# Reading a minibinder interface, swap by swap

The target is a UPF0033 domain-containing protein.

Target sequence: MTHHLQVLGYVCPFPVVEAEKAMANLAPGDELVIDFDCTQATESLPRWAMQHGYRVTAFEQTGDAQWRIRIQKAS

Starting minibinder: SSPEAEARRERVRERLRARIAELRRLLRMIEAGEIPDRFLDPSQNPAADYEEPARQQGIDTTEYRRLIREVKAAIRRARAQ

A model of the two together, with the target as the first chain:
């Protein structure tokens, strides 16, 4: 199951804070897709995912200073 | 054209307004002890990336810069425990 998190306009660290809250409600194998525009989150979101054993399945820039990251909750 | 330039300026203004609202929320939460320390980094500027785009469009960034300073000070106070 794929869940979307829109955190455009959010300042750091809110994207990671919201990602942690959203992931807690997901089942193993589910995917969280995050749209963000805080530059620091380009480093903090992948690091946070690796620290929890989640899998980053995609990471792309979607506009001027805008990104999308896909993170799968480990089974 | 003038309509295209105005649309671009309005998009930047809306993004700055959203950043200001989020900085106010962040400041309130830090002061209330609601942000776990693991998310706070006193060496980083939580929203520095948006000042230049706003300045390029001639948009006043005074409140934005003030909030950034307040947030950084609040982070330092919270981490000084």
């Amino acid at each position: 199951m794929t869940h979307h998190l829109q955190v455009l306009g959010y300042v750091c660290p809110f994207p990671v804070v919201e990602a942690e809250k959203a992931m807690a409600n997901l089942a193993p194998g589910d995917e969280l897709v995050i749209d963000f525009d805080c530059t620091q989150a380009t480093e903090s979101l992948p690091r946070w995912a690796m620290q929890h054993g989640y899998r980053v399945t995609a990471f792309e820039q979607t506009g001027d200073a805008q990104w999308r990251i896909r993170i799968q909750k480990a089974s | 054209s003038s309509p295209e330039a105005e649309a671009r300026r309005e998009r930047v203004r809306e993004r700055l307004r959203a950043r200001i609202a989020e900085l106010r929320r962040l400041l309130r939460m830090i002061e209330a002890g609601e942000i776990p320390d693991r998310f706070l980094d006193p060496s980083q500027n939580p929203a520095a990336d948006y000042e230049e785009p706003a300045r390029q469009q001639g948009i006043d960034t005074t409140e934005y810069r003030r909030l950034i300073r307040e947030v950084k000070a609040a982070i330092r106070r919270a981490r000084a425990q």

Every structure and binding effect described here is a computational prediction, not a measurement.

## Helix 1 and the loop that follows it

The first variant swaps I35L in the binder's loop, and with it the binder is predicted to hold the target more loosely. I35 only grazes the target's F14, and L35 cannot be placed reliably. Leucine has the same size as isoleucine but branches differently, so shape may matter, though the contacts do not show how. The starting design remains the parent, the best design so far, on which the next variant is built.

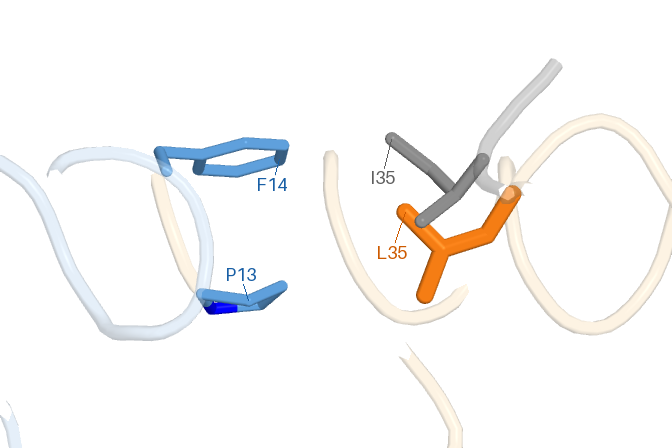
I35L beside the target's P13 and F14, with the old side chain in gray, the new one in orange and target residues in blue. Dashes in these pictures mark polar contacts in a single prediction; the text counts only contacts that most of the models share.

The binder with A18L, in helix 1, is expected to bind about as avidly as the parent. Alanine and leucine both merely brush the target's G9. A larger hydrophobic side chain generally helps when it finds a surface to cover, and this one seems to find little. A18 stays.

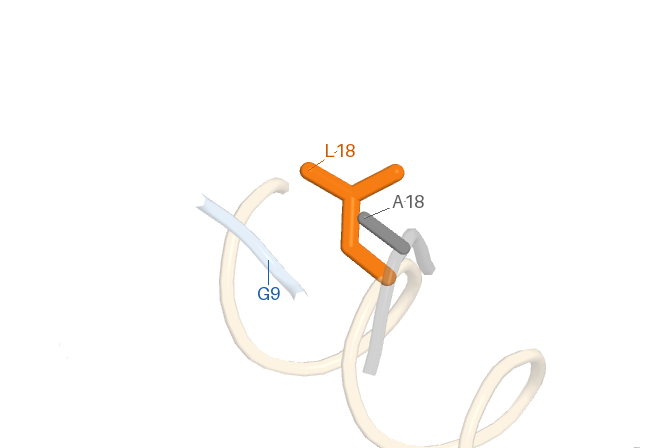
A18L beside the target's G9.

The variant combining N45L in the loop with P53R in helix 2 is predicted to perform on par with the parent. Position 45 keeps its hydrogen bond to the target's Q40, which it makes through its backbone. Where proline had no lasting contact, R53 forms a salt bridge, a pairing of opposite charges, with the target's D64. Elsewhere, the binder's Q44 gains a hydrogen bond to the target's R47, while its D49 loses part of its hold on the target's T39. Gains and losses may cancel, and neither swap is kept.

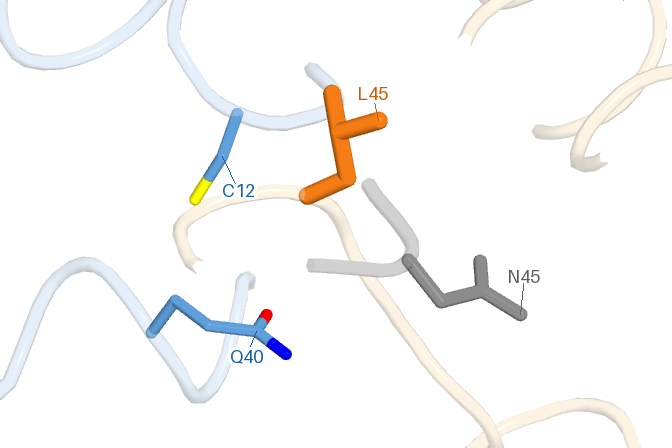
N45L with the target's C12 and Q40.

Together, the loop swaps F39L and A47I appear highly detrimental to predicted binding. In the parent, F39 lies across the target's P13, V16, V17 and E20, and A47 rests on the target's V11. The variant yields no trustworthy arrangement to compare. Leucine may cover that broad patch poorly, or isoleucine may crowd a space suited to alanine, but the effects cannot be separated. Both swaps are dropped.

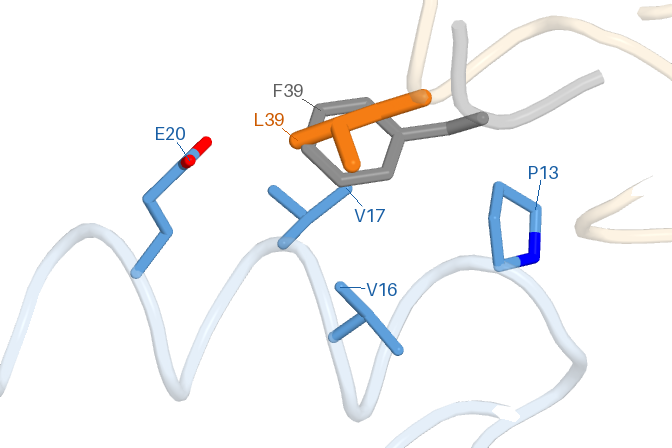
F39L with the target's P13, V16, V17 and E20.

For E22S, in helix 1, predicted binding is much higher. Glutamate lies against the target's Y10 and V11. Serine preserves those contacts and adds a hydrogen bond to the backbone of that valine. A short hydroxyl side chain plausibly suits this spot because it satisfies a backbone group without bringing a charge against a largely nonpolar surface. This variant becomes the parent.

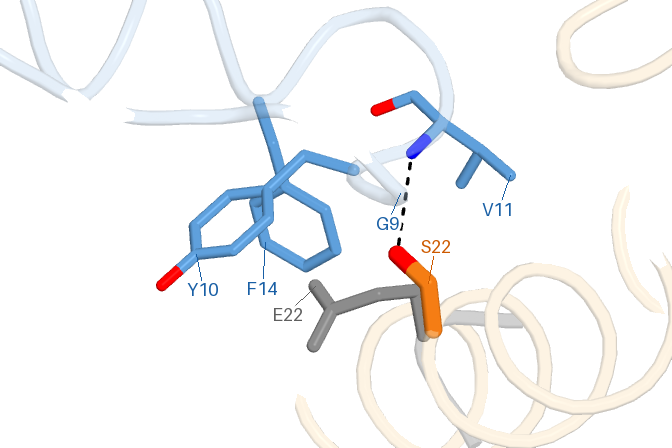
E22S with the target's G9, Y10, V11 and F14.

With R25E in helix 1 and F39Y in the loop, the binder is predicted to hold the target far more loosely. E25 still leans on the target's F14, but the salt bridge from R25 to the target's E18 is gone, and like charges may now repel. Y39 keeps the phenylalanine's contacts and even adds a hydrogen bond to the target's E20, although its hydroxyl could be costly to remove from water. Either swap could be responsible, and neither is kept. An added hydrogen bond is no guarantee of a better design.

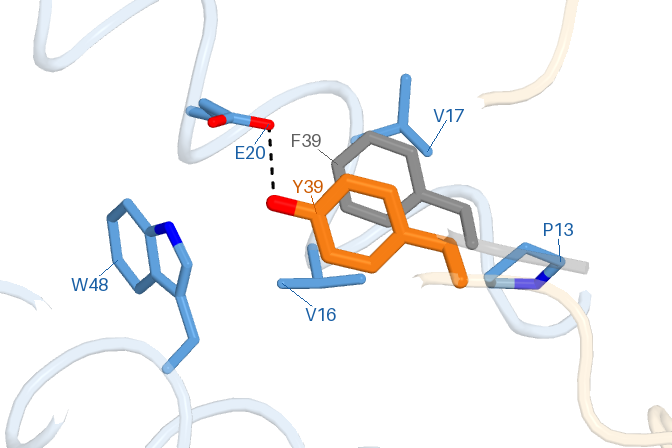
F39Y with the target's P13, V16, V17, E20 and W48.

## Helix 2, the loop and the target's charged residues

The binder with Y50R, in helix 2, is expected to bind less avidly than the parent. Tyrosine skims the target's D64 and A65, whereas arginine settles against A65 without pairing with the aspartate. The binder's F39 also loses contact with the target's E20. That loss may contribute, or the tyrosine ring may support the binder's own fold. Y50 stays.

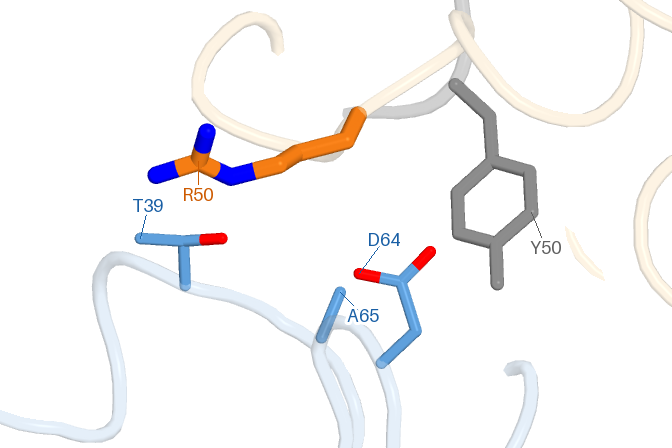
Y50R with the target's T39, D64 and A65.

The variant pairing Q44E in the loop with P53R is predicted to outperform the parent. E44 rests on the target's Q40 as glutamine did, and R53 again bridges to the target's D64. In helix 1, the binder's R15 trades its hydrogen bond to the target's Q66 for bonds to the backbone of D64 and A65. A firmer hold on this target loop is a reasonable explanation, though this variant isolates neither swap. Both join E22S in the new parent.

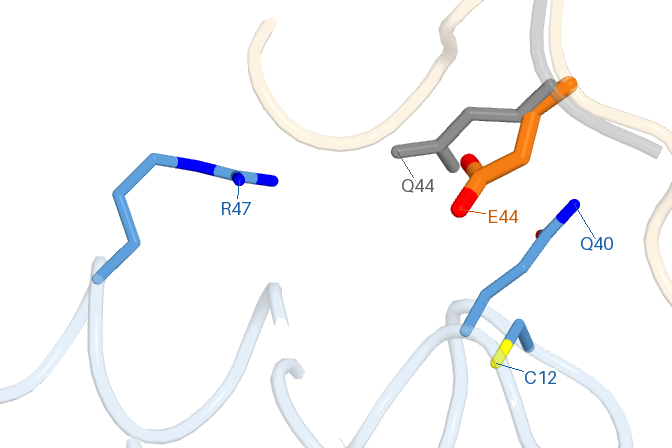
Q44E with the target's C12, Q40 and R47.

The loop swap R38H appears strongly detrimental to computed binding. R38 forms a salt bridge with the target's E20, while histidine, shorter and mostly uncharged at neutral pH, finds no lasting partner. The binder's F39 also slips off E20, and its R15 exchanges the backbone of the target's A65 for Q66. Arginine's reach and charge probably help seat the loop, and the parent keeps it.

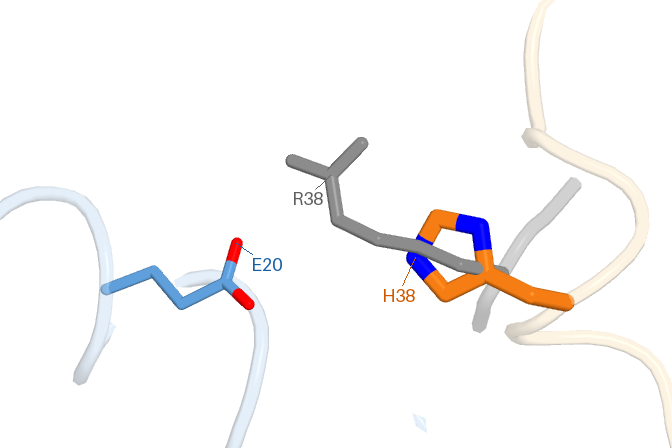
R38H with the target's E20.

For D49H in the loop together with R53F, modelled binding is lower. H49 still touches the target's T39 but lacks aspartate's hydrogen bond to it. F53 lies against the target's D64 but cannot pair with its charge. Each swap reduces a specific polar interaction to simple contact, so either may contribute, and neither is carried forward.

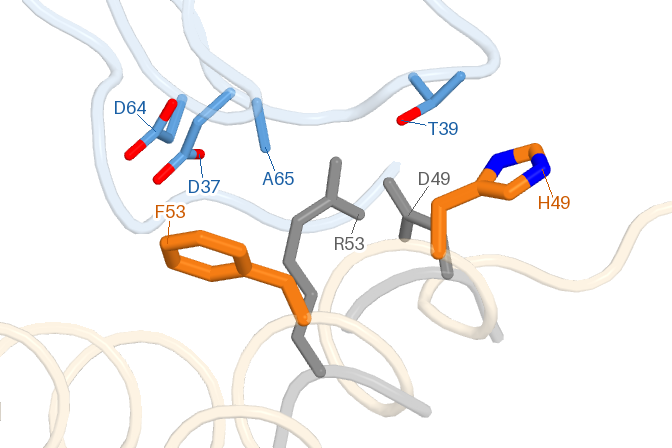
D49H and R53F with the target's D37, T39, D64 and A65.

## The helical arginines and the loop near the target's Q40

With R19H in helix 1 and E44R in the loop, the binder is predicted to bind about as before. R19 touches the target's V11 and holds D37 through a salt bridge and a hydrogen bond to its backbone. H19 gives up the bridge but hydrogen-bonds to D37 and rests on the target's G9 and V11, which may compensate. Position 44 contacts the target's Q40 with either charge. Both sites may be tolerant, or opposing effects may cancel. The parent is unchanged.

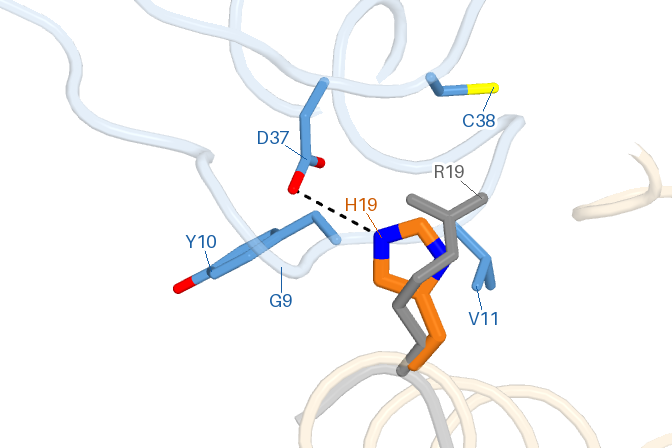
R19H with the target's G9, Y10, V11, D37 and C38.

The binder with R15M and R53I is expected to bind less avidly than the parent. R15 bridges to the target's D37 and hydrogen-bonds to the backbone of D64 and A65, whereas methionine only brushes the target's G9 and D37. I53 likewise exchanges a salt bridge for glancing contact with the target's D64 and A65. Nonpolar side chains seem to offer this acidic surface little, and both arginines stay.

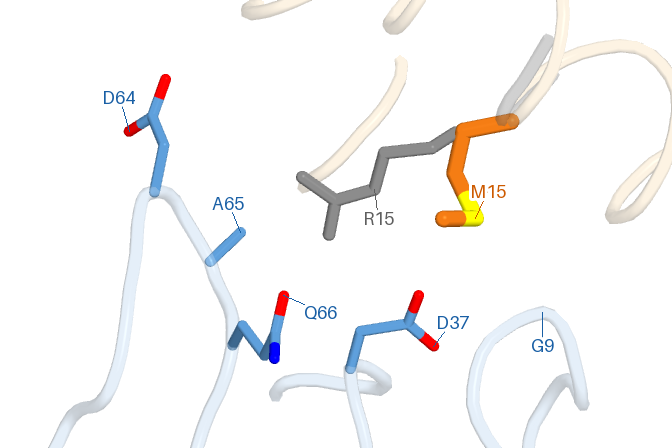
R15M with the target's G9, D37, D64, A65 and Q66.

The R53Q variant is predicted to perform worse than the parent. Glutamine is polar and fairly long, but it is neutral, and no steady contact replaces the salt bridge to the target's D64. Because this swap comes alone, it shows that arginine here matters to the prediction, most likely through its charge and reach. R53 is retained.

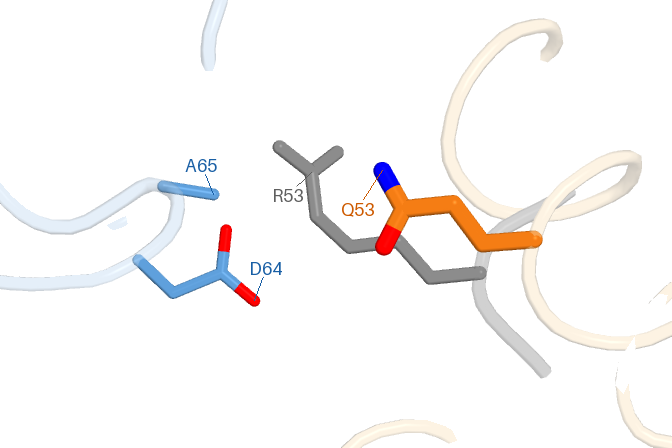
R53Q with the target's D64 and A65.

R25Q appears inconsequential for predicted binding. Both side chains lie against the target's F14, and in this parent R25 shows no salt bridge to the target's E18. A positive charge therefore seems dispensable here, but with nothing gained, the parent stands.

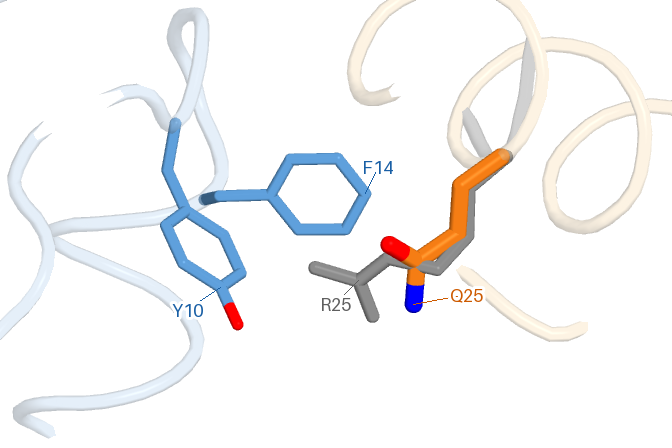
R25Q with the target's Y10 and F14.

For R15L combined with R53G, computed binding is much lower. Leucine scarcely reaches the target's D37 and makes none of R15's polar interactions, while glycine has no side chain to offer the target's D64. The drop is larger than with methionine and isoleucine, perhaps because even less contact remains or because glycine loosens helix 2. Both swaps are discarded.

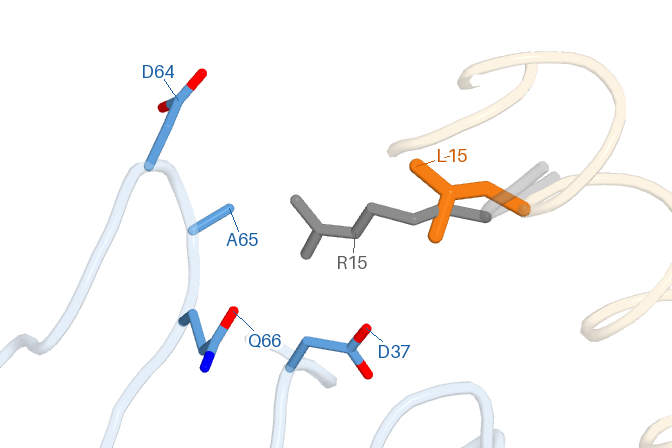
R15L with the target's D37, D64, A65 and Q66.

With R25N and N45L in place, the binder is predicted to hold the target more tightly. The contacts at these positions do not explain why. N25 only grazes the target's F14, on which arginine rested, and L45 lightly touches the target's C12 and Q40 without the backbone hydrogen bond that N45 made to Q40. Neither swap is tested alone, so the credit goes to the pair, and both are carried forward.

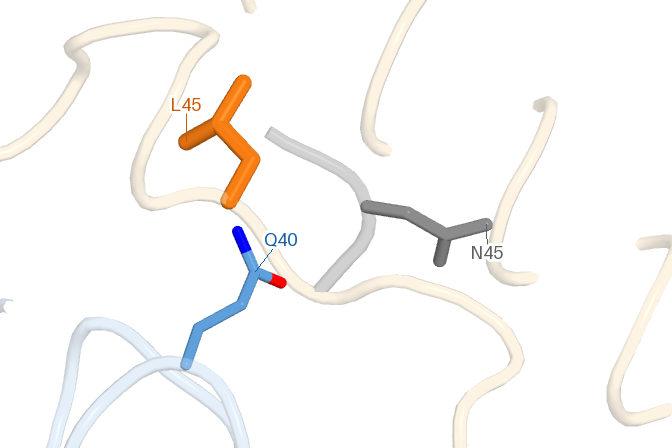
N45L near the target's Q40, with the old binder laid onto the new pose.

## The whole interface

The best design carries E22S, R25N, Q44E, N45L and P53R. It is predicted to bind far better than the starting design, and its interface is modelled with confidence.

Final sequence: SSPEAEARRERVRERLRARIASLRNLLRMIEAGEIPDRFLDPSELPAADYEERARQQGIDTTEYRRLIREVKAAIRRARAQ

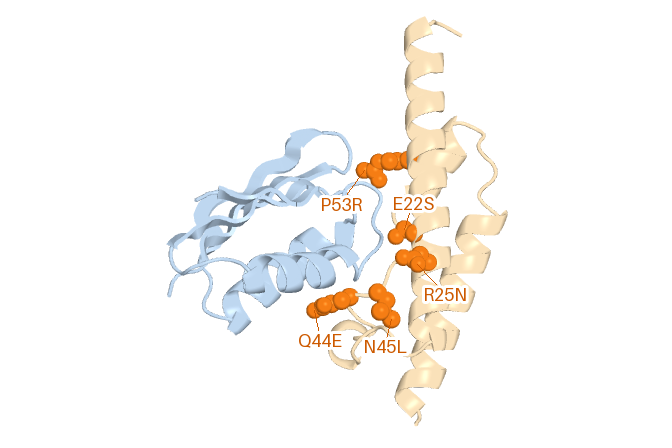
The whole final complex, with the target in pale blue, the binder in pale orange and the side chains that differ from the start as orange spheres.

The predictions favor nonpolar cover for the target's V11, P13, F14, V16 and V17, supplied by the binder's L23, L26, M29 and F39. The first three are never varied, so the case for them rests on contacts alone. Beside that patch, a small hydrogen-bonding serine at binder position 22 gives the clearest predicted gain.

Around this center, the predictions favor long, positive side chains facing the target's acids: R15 at D37, R38 at E20 and R53 at D64. The binder's R19 and D49 add hydrogen bonds to the target's D37 backbone and T39, respectively. The binder's E44 ends up paired with the target's R47, although the variants do not establish that this charge is needed. Binder position 25 accepts a neutral amide, and asparagine there is favored together with L45.

The changes to avoid, by these predictions, are trading the arginines at 15, 38 and 53 for shorter, neutral residues, and making I35L or Y50R, whose positions matter more than their faint contacts suggest. Replacing the binder's F39, A47 or D49, or placing an acid at position 25, also calls for caution, though that evidence comes only from paired swaps.